A phenylalanine on a strand marks this site, where nonpolar strand residues meet helices bearing methionines and aromatic rings. The site belongs to an ABM domain-containing protein from leotiomyceta, and the binder is a nanobody of 117 residues. All structures, and every judgment of whether an edit raises, lowers or preserves binding, are computed rather than measured.

Target sequence: MASLHITWHFAPEHVPTFYEALRPLHEKLVQEKECLYFNVYDIMQQPGVVRLVEIWDCDMKWMAEVQSKKDYYAPFFEATKKISLQPQNIEFMKGVGEFRFMRL

Starting binder sequence: QVQLVESGGGLVQPGGSLRLSCAASRSLSSFYEMGWYRQAPGKERESVASHNYDGTTKYADSVKGRFTISRDNAKNTVYLQMNSLKPEDTAVYYCTTEDFFPRERSWGQGTQVTVSS

Modelled complex:
């Protein structure tokens, strides 16, 4: 599984603009059968800091060679760059399967 | 609009060493690939070294064993350590990156390396 966090830093008043830019991307991503989990979080103790969490049913090679090349990413990342206070941070993560759990 | 700034080029004698640096305007974690290309006079730009998102490194056969690519995530900087330099290594060296999201390649302005007596 490919898992990632993306963290942005915005002025708090720009977070609604981020959500508007995210909406079209979200609509596309939830149609992808490999997308197992997608959620966005405000960091409660850090106003204006937003984190996206994704879990995909694919390996990193497929993520890099197929999913990341989808055309619908560019409008979103261009919009977030315009309002970012600092460069976005992307972390790819390897799940520790022994501890994986989700209550359905 | 990633900005890449190379430094560390110069004139060096055969057998010498140089370390090139490339400061990126974004976190290195956002790149699918980082690397170095070079272009000698009258030649096409060629890949020298690359560092992939998964830590895999690749080198041109002509530099293997002499050049080492590395990175410092805290400084958003990619390095090329060049040892045992030869006159054939004379070129403009370009830092390059390819983003994950969106997939887009960016280039630095280049830094001159001249290997001569």
């Amino acid at each position: 599984m490919a898992s990632l966090h993306i963290t942005w830093h915005f002025a708090p008043e720009h977070v609604p603009t981020f959500y508007e830019a995210l909406r079209p991307l979200h609509e596309k991503l939830v149609q992808e059968k490999e997308c197992l989990y997608f959620n966005v979080y405000d960091i409660m103790q850090q106003p204006g800091v937003v984190r996206l969490v994704e879990i995909w049913d694919c390996d990193m090679k497929w993520m890099a060679e197929v999913q990341s090349k989808k055309d619908y990413y560019a409008p979103f990342f261009e919009a977030t760059k315009k309002i970012s206070l600092q460069p976005q941070n992307i972390e790819f993560m390897k799940g520790v399967g022994e501890f994986r759990f989700m209550r359905l | 609009q990633v900005q890449l700034v190379e430094s560390g080029g110069g004139l060096v004698q055969p057998g010498g060493s140089l370390r090139l640096s490339c400061a990126a305007s974004r976190s290195l974690s956002s790149f699918y690939e980082m690397g170095w290309y070079r272009q000698a006079p009258g030649k096409e730009r060629e890949s020298v070294a690359s560092h992939n998102y998964d830590g895999t490194t690749k080198y041109a056969d002509s530099v293997k064993g002499r050049f080492t690519i590395s990175r410092d995530n805290a400084k958003n900087t990619v390095y090329l350590q060049m040892n045992s330099l030869k006159p054939e290594d004379t070129a403009v060296y370009y830092c390059t990156t390819e983003d994950f999201f969106p997939r887009e390649r960016s280039w630095g302005q280049g830094t001159q390396v001249t290997v001569s007596s």

Numbering runs sequentially along each chain and follows no antibody scheme. At the outset, the binder's CDR3 loop spans the target's helices and strands, with Phe100 and Phe101 meeting that phenylalanine, target Phe92. CDR1 reaches target Ala64, Pro87 and Ile90, while CDR2 rests on target Met60 and Ala64. Each step edits the working design, meaning the best binder so far.

## Step 1: Arg103

Serine goes in place of Arg103, which hydrogen-bonds to target Ser68 and the backbone of Ala64 while lying against the like-charged target Lys69. Swap in serine and the binder ends up weaker in the prediction, so arginine stays. Ser103 still touches target Ser68 and Lys69 but forms no hydrogen bonds to the target, and binder Ser29 loses its bond to target Ile90. These losses probably outweigh any relief from charge repulsion.

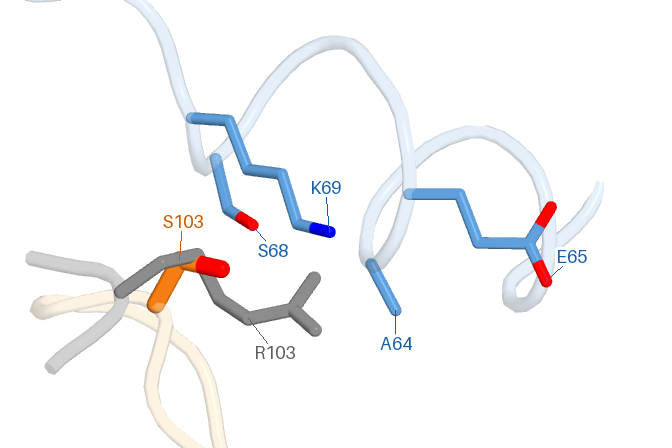
Serine (orange) in place of Arg103 (gray), with target Ala64, Glu65, Ser68 and Lys69 in blue. Throughout, dashed lines are the polar contacts of just the one model drawn; the text follows the consensus of the predictions, so the two can differ.

## Step 2: Asp99

Glycine goes in place of Asp99, a CDR3 residue with no lasting target contact. Under this edit, predicted binding is essentially unaffected, and aspartate remains. Glycine makes no regular contact either, suggesting that this side chain matters little to recognition.

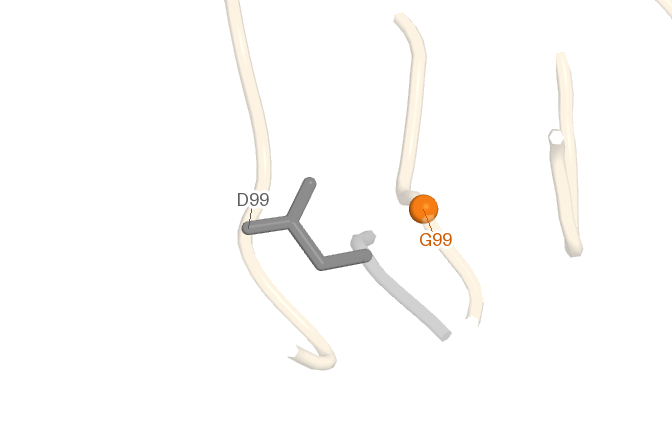
Glycine in place of Asp99, with no target residue near enough to show.

## Step 3: Ser29

In CDR1, glycine goes in place of Ser29, which hydrogen-bonds to the backbone of target Ile90. In terms of modelled binding, the variant is on par with the working design, which keeps serine. Gly29 only grazes target Ile90, so the serine's bond appears dispensable.

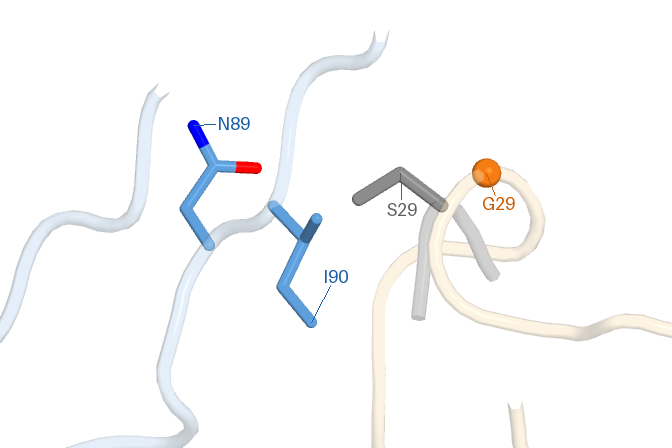
Glycine in place of Ser29, beside target Asn89 and Ile90.

## Step 4: Ser29, Tyr53, Phe101 and Pro102

This step combines tyrosine in place of Ser29, arginine in place of Tyr53, serine in place of Phe101 and arginine in place of Pro102. On the target, the old serine bonds to Ile90, the tyrosine covers Met60 and Ala64, and the proline meets Ala74 and Phe77. The phenylalanine sits among target Met63, Ser68, Tyr73, Phe77 and Phe92.

Together the edits are predicted to disfavor complex formation strongly, and none is kept. The variant cannot be placed reliably on the target. Exchanging rings for polar and charged groups plausibly spoils the fit to a nonpolar surface, though no single edit can be blamed.

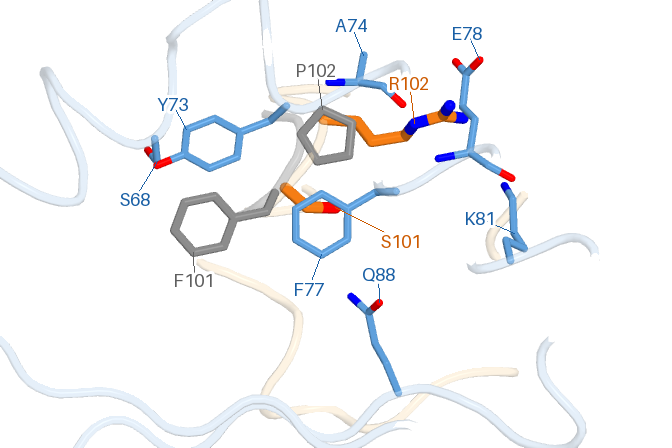
Serine in place of Phe101 and arginine in place of Pro102, overlaid on the earlier design's pose near target Ser68, Tyr73, Ala74 and Phe77.

## Step 5: Phe100

Isoleucine goes in place of Phe100, whose ring lies against target Met60, Ala64 and Phe92. In this binder, the edit boosts predicted binding, and it enters the working design.

Ile100 retains target Ala64 and Phe92, while binder Tyr32 picks up target Met60 and binder Tyr53 trades target Ala64 for Phe92. The smaller, branched side chain may let its neighbors settle more favorably, even though binder Ser29 and Ser30 loosen their hold on target Ile90.

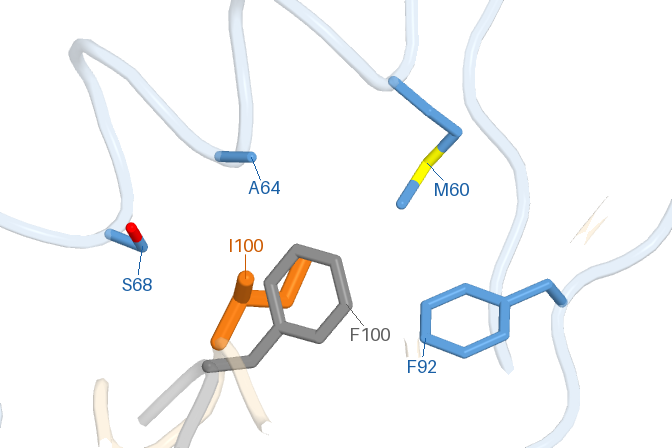
Isoleucine in place of Phe100, among target Met60, Ala64, Ser68 and Phe92.

## Step 6: Tyr53

In CDR2, tryptophan goes in place of Tyr53, now resting on target Met60 and Phe92. Against the working design, the variant loses on computed binding and is dropped. Trp53 touches target Met60 and Lys61 but leaves Phe92, and binder Arg26 and Arg103 lose their packing against target Pro87 and Lys69, respectively. The larger ring may be too bulky to bridge helix and strand here.

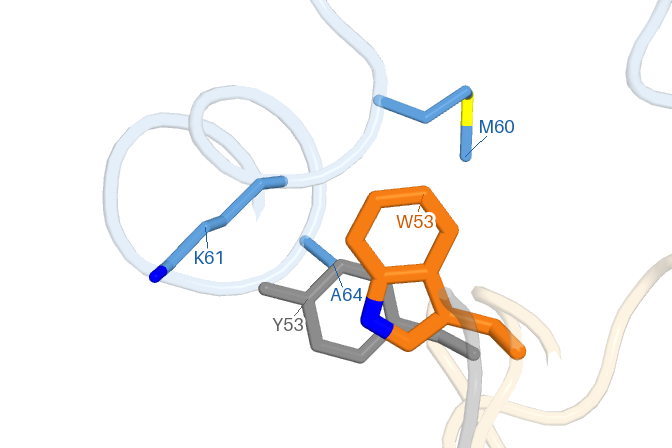
Tryptophan in place of Tyr53, with the old binder overlaid on the new pose near target Met60, Lys61 and Ala64.

## Step 7: Ser29

Threonine goes in place of Ser29, which by now only brushes target Ile90 and Phe92. Swap it in and the nanobody ends up a stronger predicted binder, so threonine is carried forward. Its own contacts are just as faint, but binder Ser30 gains a hydrogen bond to the backbone of target Ile90. The benefit may be indirect, with the branched side chain steadying CDR1.

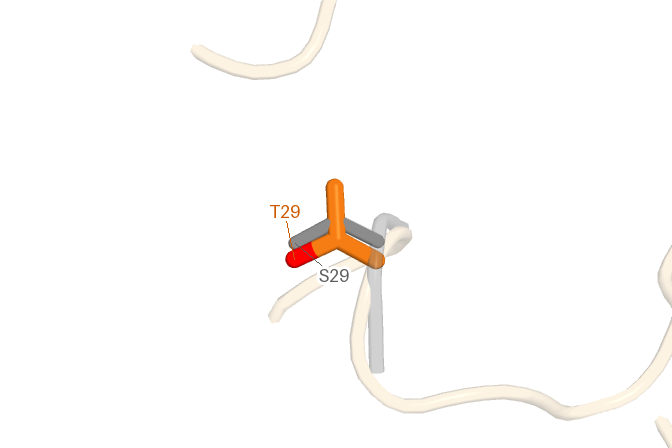
Threonine in place of Ser29, with no target residue within drawing range.

## Step 8: Arg103

Asparagine goes in place of Arg103, still bonded to target Ala64 and Ser68 and close to Lys69. Under this edit, modelled binding is about the same, and arginine stays. Asn103 hydrogen-bonds to the side chain and backbone of target Ser68 and touches Lys69. Unlike serine, it preserves a polar link to the helix, which may explain why it can stand in for arginine.

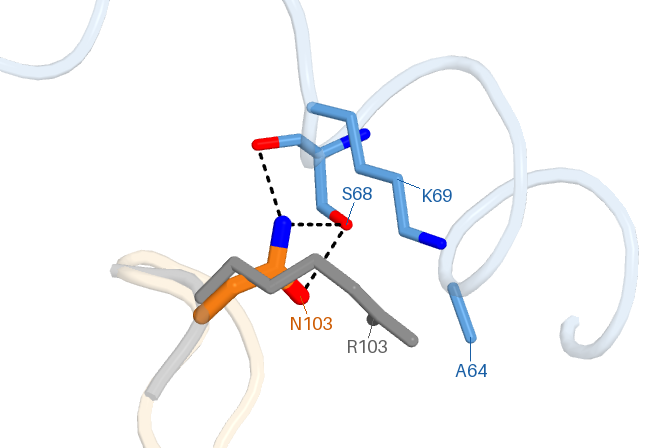
Asparagine in place of Arg103, beside target Ala64, Ser68 and Lys69.

## Step 9: Ser30

Asparagine goes in place of Ser30, which bonds to the backbone of target Ile90. For binding the target, the variant is expected to be on par with the working design, and it is not adopted. Asn30 keeps that bond and adds one to target Asn89, while binder Phe101 reaches target Ile90. The added bond may only repay the cost of shedding water from the amides.

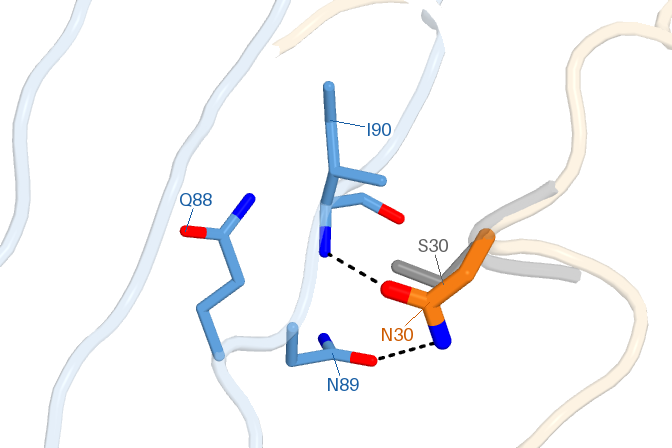
Asparagine in place of Ser30, along target Gln88, Asn89 and Ile90.

## Step 10: Arg26, Tyr32, Pro102 and Arg103

The edits are lysine in place of Arg26, lysine in place of Tyr32, valine in place of Pro102 and phenylalanine in place of Arg103. In that order, the old residues meet target Pro87; Met60 and Ala64; Phe77; and Ala64, Ser68 and Lys69.

The combination is computed to disfavor complex formation severely and is discarded. No dependable bound arrangement emerges. A charge facing the nonpolar helix and the loss of hydrogen bonding at position 103 are plausible causes, but they cannot be separated from the other edits.

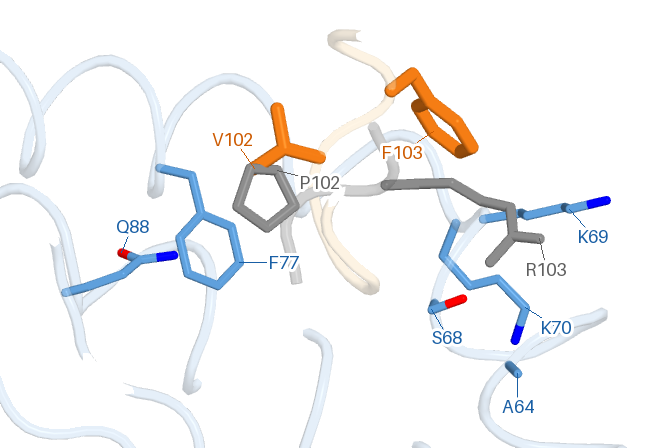
Phenylalanine in place of Arg103 and valine in place of Pro102, with target Ala64, Ser68, Lys69 and Phe77.

## Step 11: Phe101

Tyrosine goes in place of Phe101, whose ring sits among target Met63, Ser68, Tyr73 and Phe77 while its backbone bonds to target Gln88. In this binder, the edit reduces predicted binding, so phenylalanine stays.

Tyr101 hydrogen-bonds to target Glu54 and reaches Leu4, Ile6 and Ile90, but leaves Met63 and Ser68. Binder Arg103 also loses its bond to target Ser68. Burying a hydroxyl in this largely nonpolar pocket probably costs more than the new bond returns.

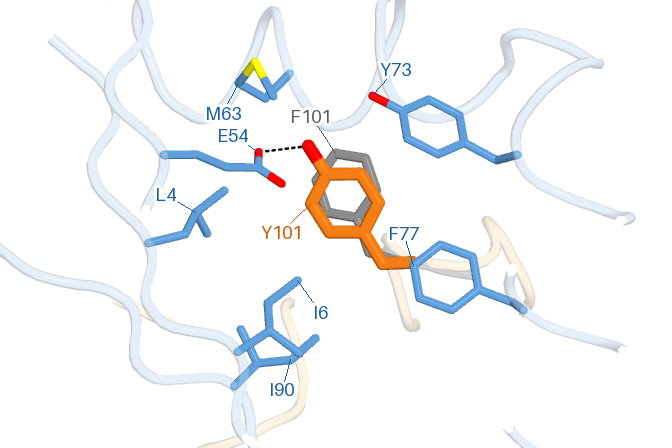
Tyrosine in place of Phe101, among target Leu4, Ile6, Glu54, Met63, Tyr73, Phe77 and Ile90.

## Step 12: Ser27, Ser30, Tyr53 and Arg103

This variant has glutamine in place of Ser27, methionine in place of Ser30, leucine in place of Tyr53 and tyrosine in place of Arg103. On the target, the old residues respectively graze Asn89, bond to Ile90, cover Met60 and Phe92, and bond to Ala64 and Ser68.

Against the working design, the set loses on predicted binding and is left behind. Gln27 remains peripheral, Met30 lies against target Asn89 and Ile90, Leu53 keeps only target Phe92, and Tyr103 only target Lys69. Binder Phe101 gains target Gln67 and Ile90, but the hydrogen bonds lost at positions 30 and 103 may together count for more.

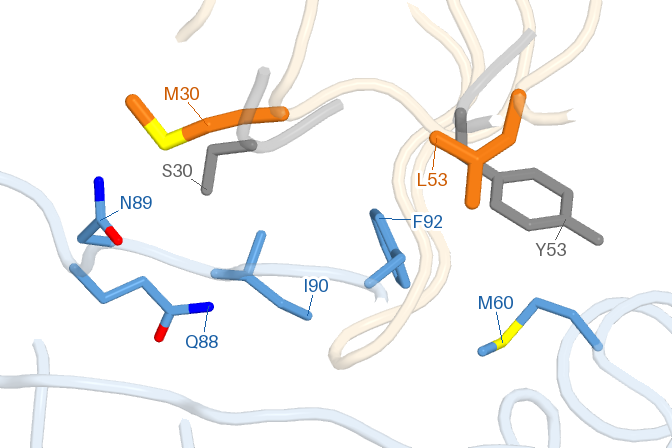
Methionine in place of Ser30 and leucine in place of Tyr53, near target Met60, Asn89, Ile90 and Phe92.

## Step 13: Arg26, Ser30, Phe31 and Ile100

Here the edits are asparagine in place of Arg26, glutamine in place of Ser30, tryptophan in place of Phe31 and methionine in place of Ile100. On the target, the old residues respectively touch Pro87, bond to Ile90, skim Phe92, and rest on Ala64 and Phe92.

Swap in all four and the binder ends up weaker in the model, so none is retained. Asn26 and Trp31 make no lasting contact, Gln30 bonds to the backbone of target Gln88 instead of Ile90, and Met100 adds target Met60. Binder Tyr32 leaves target Met60 and bonds to Glu65, while binder Tyr53 leaves target Phe92. This partly reverses the arrangement from step 5, which may contribute, although no edit is isolated.

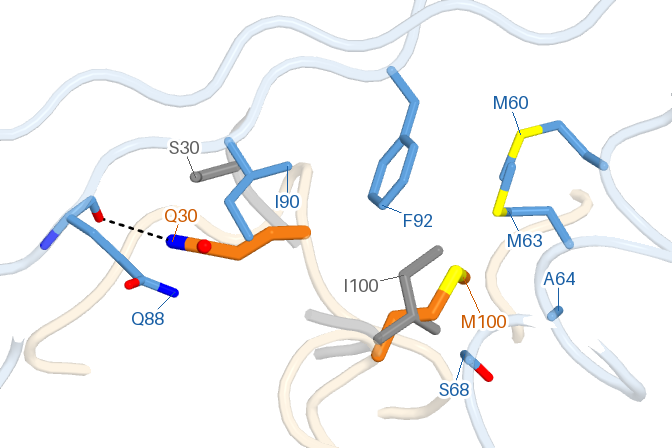
Methionine in place of Ile100 and glutamine in place of Ser30, with target Met60, Ala64, Gln88, Ile90 and Phe92.

## Step 14: Ser30

Lysine goes in place of Ser30, the partner of the target's Ile90 backbone. Under this edit, predicted binding is worse, and serine stays. Lys30 bonds to target Asn89 and binder Phe101 reaches target Ile90, as happens with asparagine, but the backbone bond is gone. Lysine is probably too long for that close interaction, which methionine and glutamine also miss.

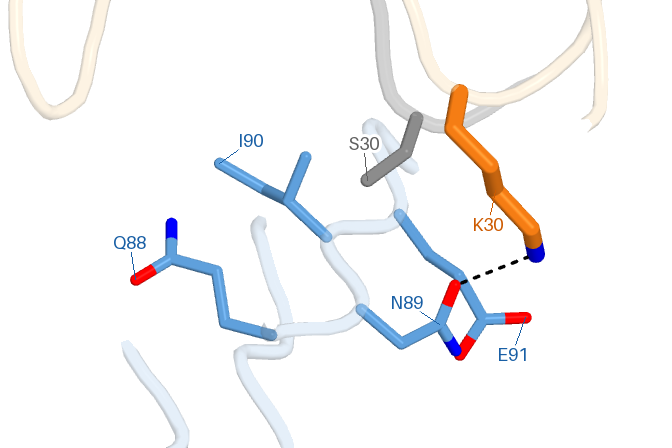
Lysine in place of Ser30, along target Gln88, Asn89, Ile90 and Glu91.

## Step 15: Phe101

Methionine goes in place of Phe101, in the pocket lined by target Met63, Ser68, Tyr73 and Phe77. In terms of computed binding, the variant is inferior to the working design and is set aside. Met101 keeps most of these contacts but misses target Met63, and binder Arg103 loses its bond to target Ser68. A flexible chain presumably fills this aromatic pocket less well than a flat, nonpolar ring.

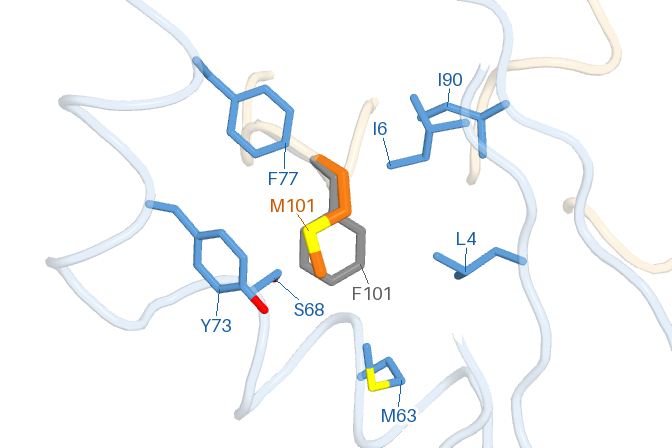
Methionine in place of Phe101, among target Met63, Ser68, Tyr73 and Phe77.

## Step 16: Tyr32

Glutamate goes in place of Tyr32, the CDR1 residue covering target Met60 and Ala64. The edit is expected to disfavor complex formation sharply, and tyrosine remains. Glu32 makes only glancing contact with target Ala64 and Phe92, and binder Arg103 again loses its bond to target Ser68. The likely penalty is twofold: the ring's cover is lost, and a charge faces a nonpolar patch.

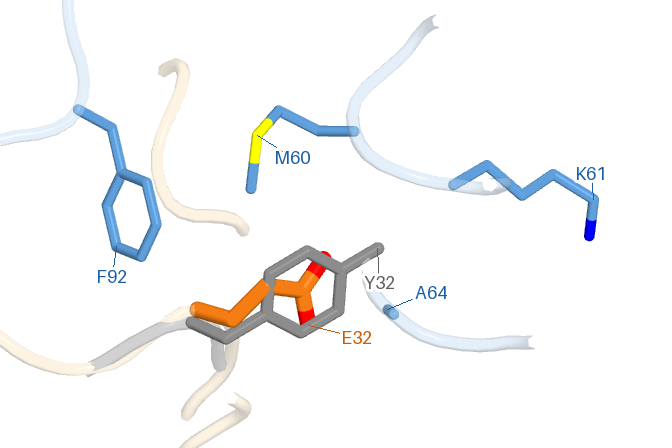
Glutamate in place of Tyr32, near target Met60, Lys61, Ala64 and Phe92.

## Step 17: Ser30, Tyr53, Asp99 and Arg103

This step combines asparagine in place of Ser30, valine in place of Tyr53, glutamine in place of Asp99 and asparagine in place of Arg103. On the target, the serine bonds to Ile90, the tyrosine covers Met60 and Phe92, and the arginine bonds to Ala64 and Ser68 near Lys69. The aspartate has no regular partner.

Against the working design, the combination wins on predicted binding, and all four edits are carried forward. Asn30 bonds to target Asn89 and the Ile90 backbone, Val53 holds target Met60 and Phe92, Gln99 stays free, and Asn103 bonds to target Ser68 without bringing a positive charge near Lys69. Binder Arg26 gains a bond to the backbone of target Gln88, and binder Phe101 adds target Gln67 and Ile90. Each asparagine is neutral alone, so the gain may come from the other edits or from their joint effect.

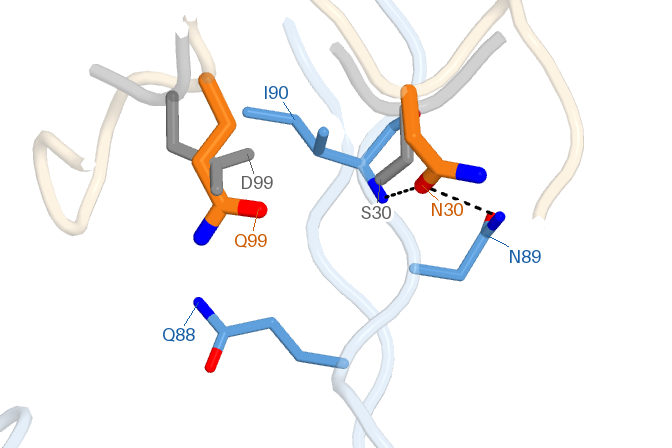
Asparagine in place of Ser30 and glutamine in place of Asp99, with target Gln88, Asn89 and Ile90.

## Step 18: Glu98

Lysine goes in place of Glu98, a CDR3 residue without a consistent target partner. Swap it in and the binder is predicted to bind much like the working design, which keeps glutamate. Lys98 also stays clear of the target, although binder Val53 and Asn103 lose packing against target Met60 and Ser68, respectively. Charge at this position seems to matter little.

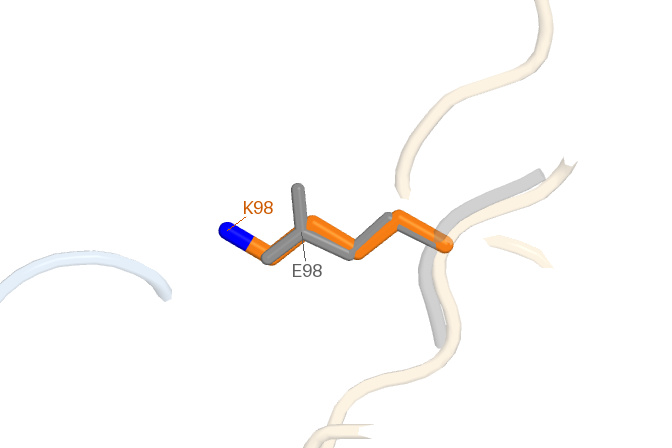
Lysine in place of Glu98, with no target residue close enough to appear.

## Step 19: Leu28

Isoleucine goes in place of Leu28, a CDR1 residue with no persistent target contact. Under this edit, computed binding is essentially unaffected, and leucine stays. Ile28 finds no target partner either, and the two similar side chains probably support the loop equally well.

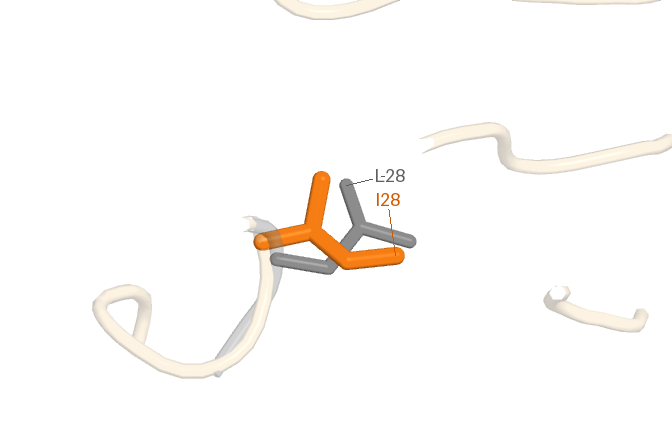
Isoleucine in place of Leu28, with no target residue near enough to draw.

## The resulting design

The best design overall is the one from step 17: QVQLVESGGGLVQPGGSLRLSCAASRSLTNFYEMGWYRQAPGKERESVASHNVDGTTKYADSVKGRFTISRDNAKNTVYLQMNSLKPEDTAVYYCTTEQIFPNERSWGQGTQVTVSS

It carries threonine in place of Ser29, asparagine in place of Ser30, valine in place of Tyr53, glutamine in place of Asp99, isoleucine in place of Phe100 and asparagine in place of Arg103. Its predicted binding is far better than that of the starting binder, and its interface is modelled with confidence.

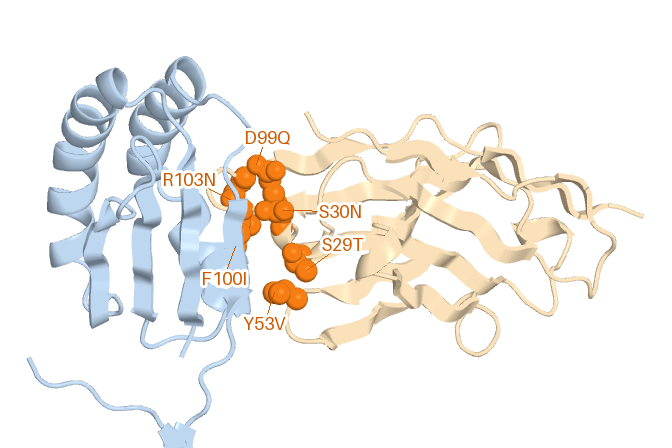
The whole final complex, with the target pale blue, the binder pale orange and the side chains that differ from the start as orange spheres.

## What the target wants

The predictions favor a nonpolar center built around phenylalanine at binder position 101, in the pocket formed by target Leu4, Met63, Tyr73, Phe77 and Ile90, with binder Pro102 alongside. The neighboring patch of target Met60, Ala64 and Phe92 is best served by tyrosine at binder position 32, isoleucine at 100 and a side chain of modest bulk at 53, where valine suffices in combination with other edits.

Around this center, they favor compact hydrogen-bonding residues. Serine or asparagine at binder position 30 reaches the backbone of target Ile90, apparently helped by threonine at binder position 29. Position 103 needs to bond to target Ser68, which asparagine does about as well as the longer arginine, while binder Arg26 holds the loop at target Pro87 and Gln88. Binder positions 28, 98 and 99 tolerate the edits tried.

The predictions argue most strongly against glutamate at binder position 32, and also against tyrosine or methionine at 101, tryptophan at 53, long side chains at 30 and serine at 103. They give little reward for a new hydrogen bond that comes at the expense of nonpolar packing or of a well-placed bond already there.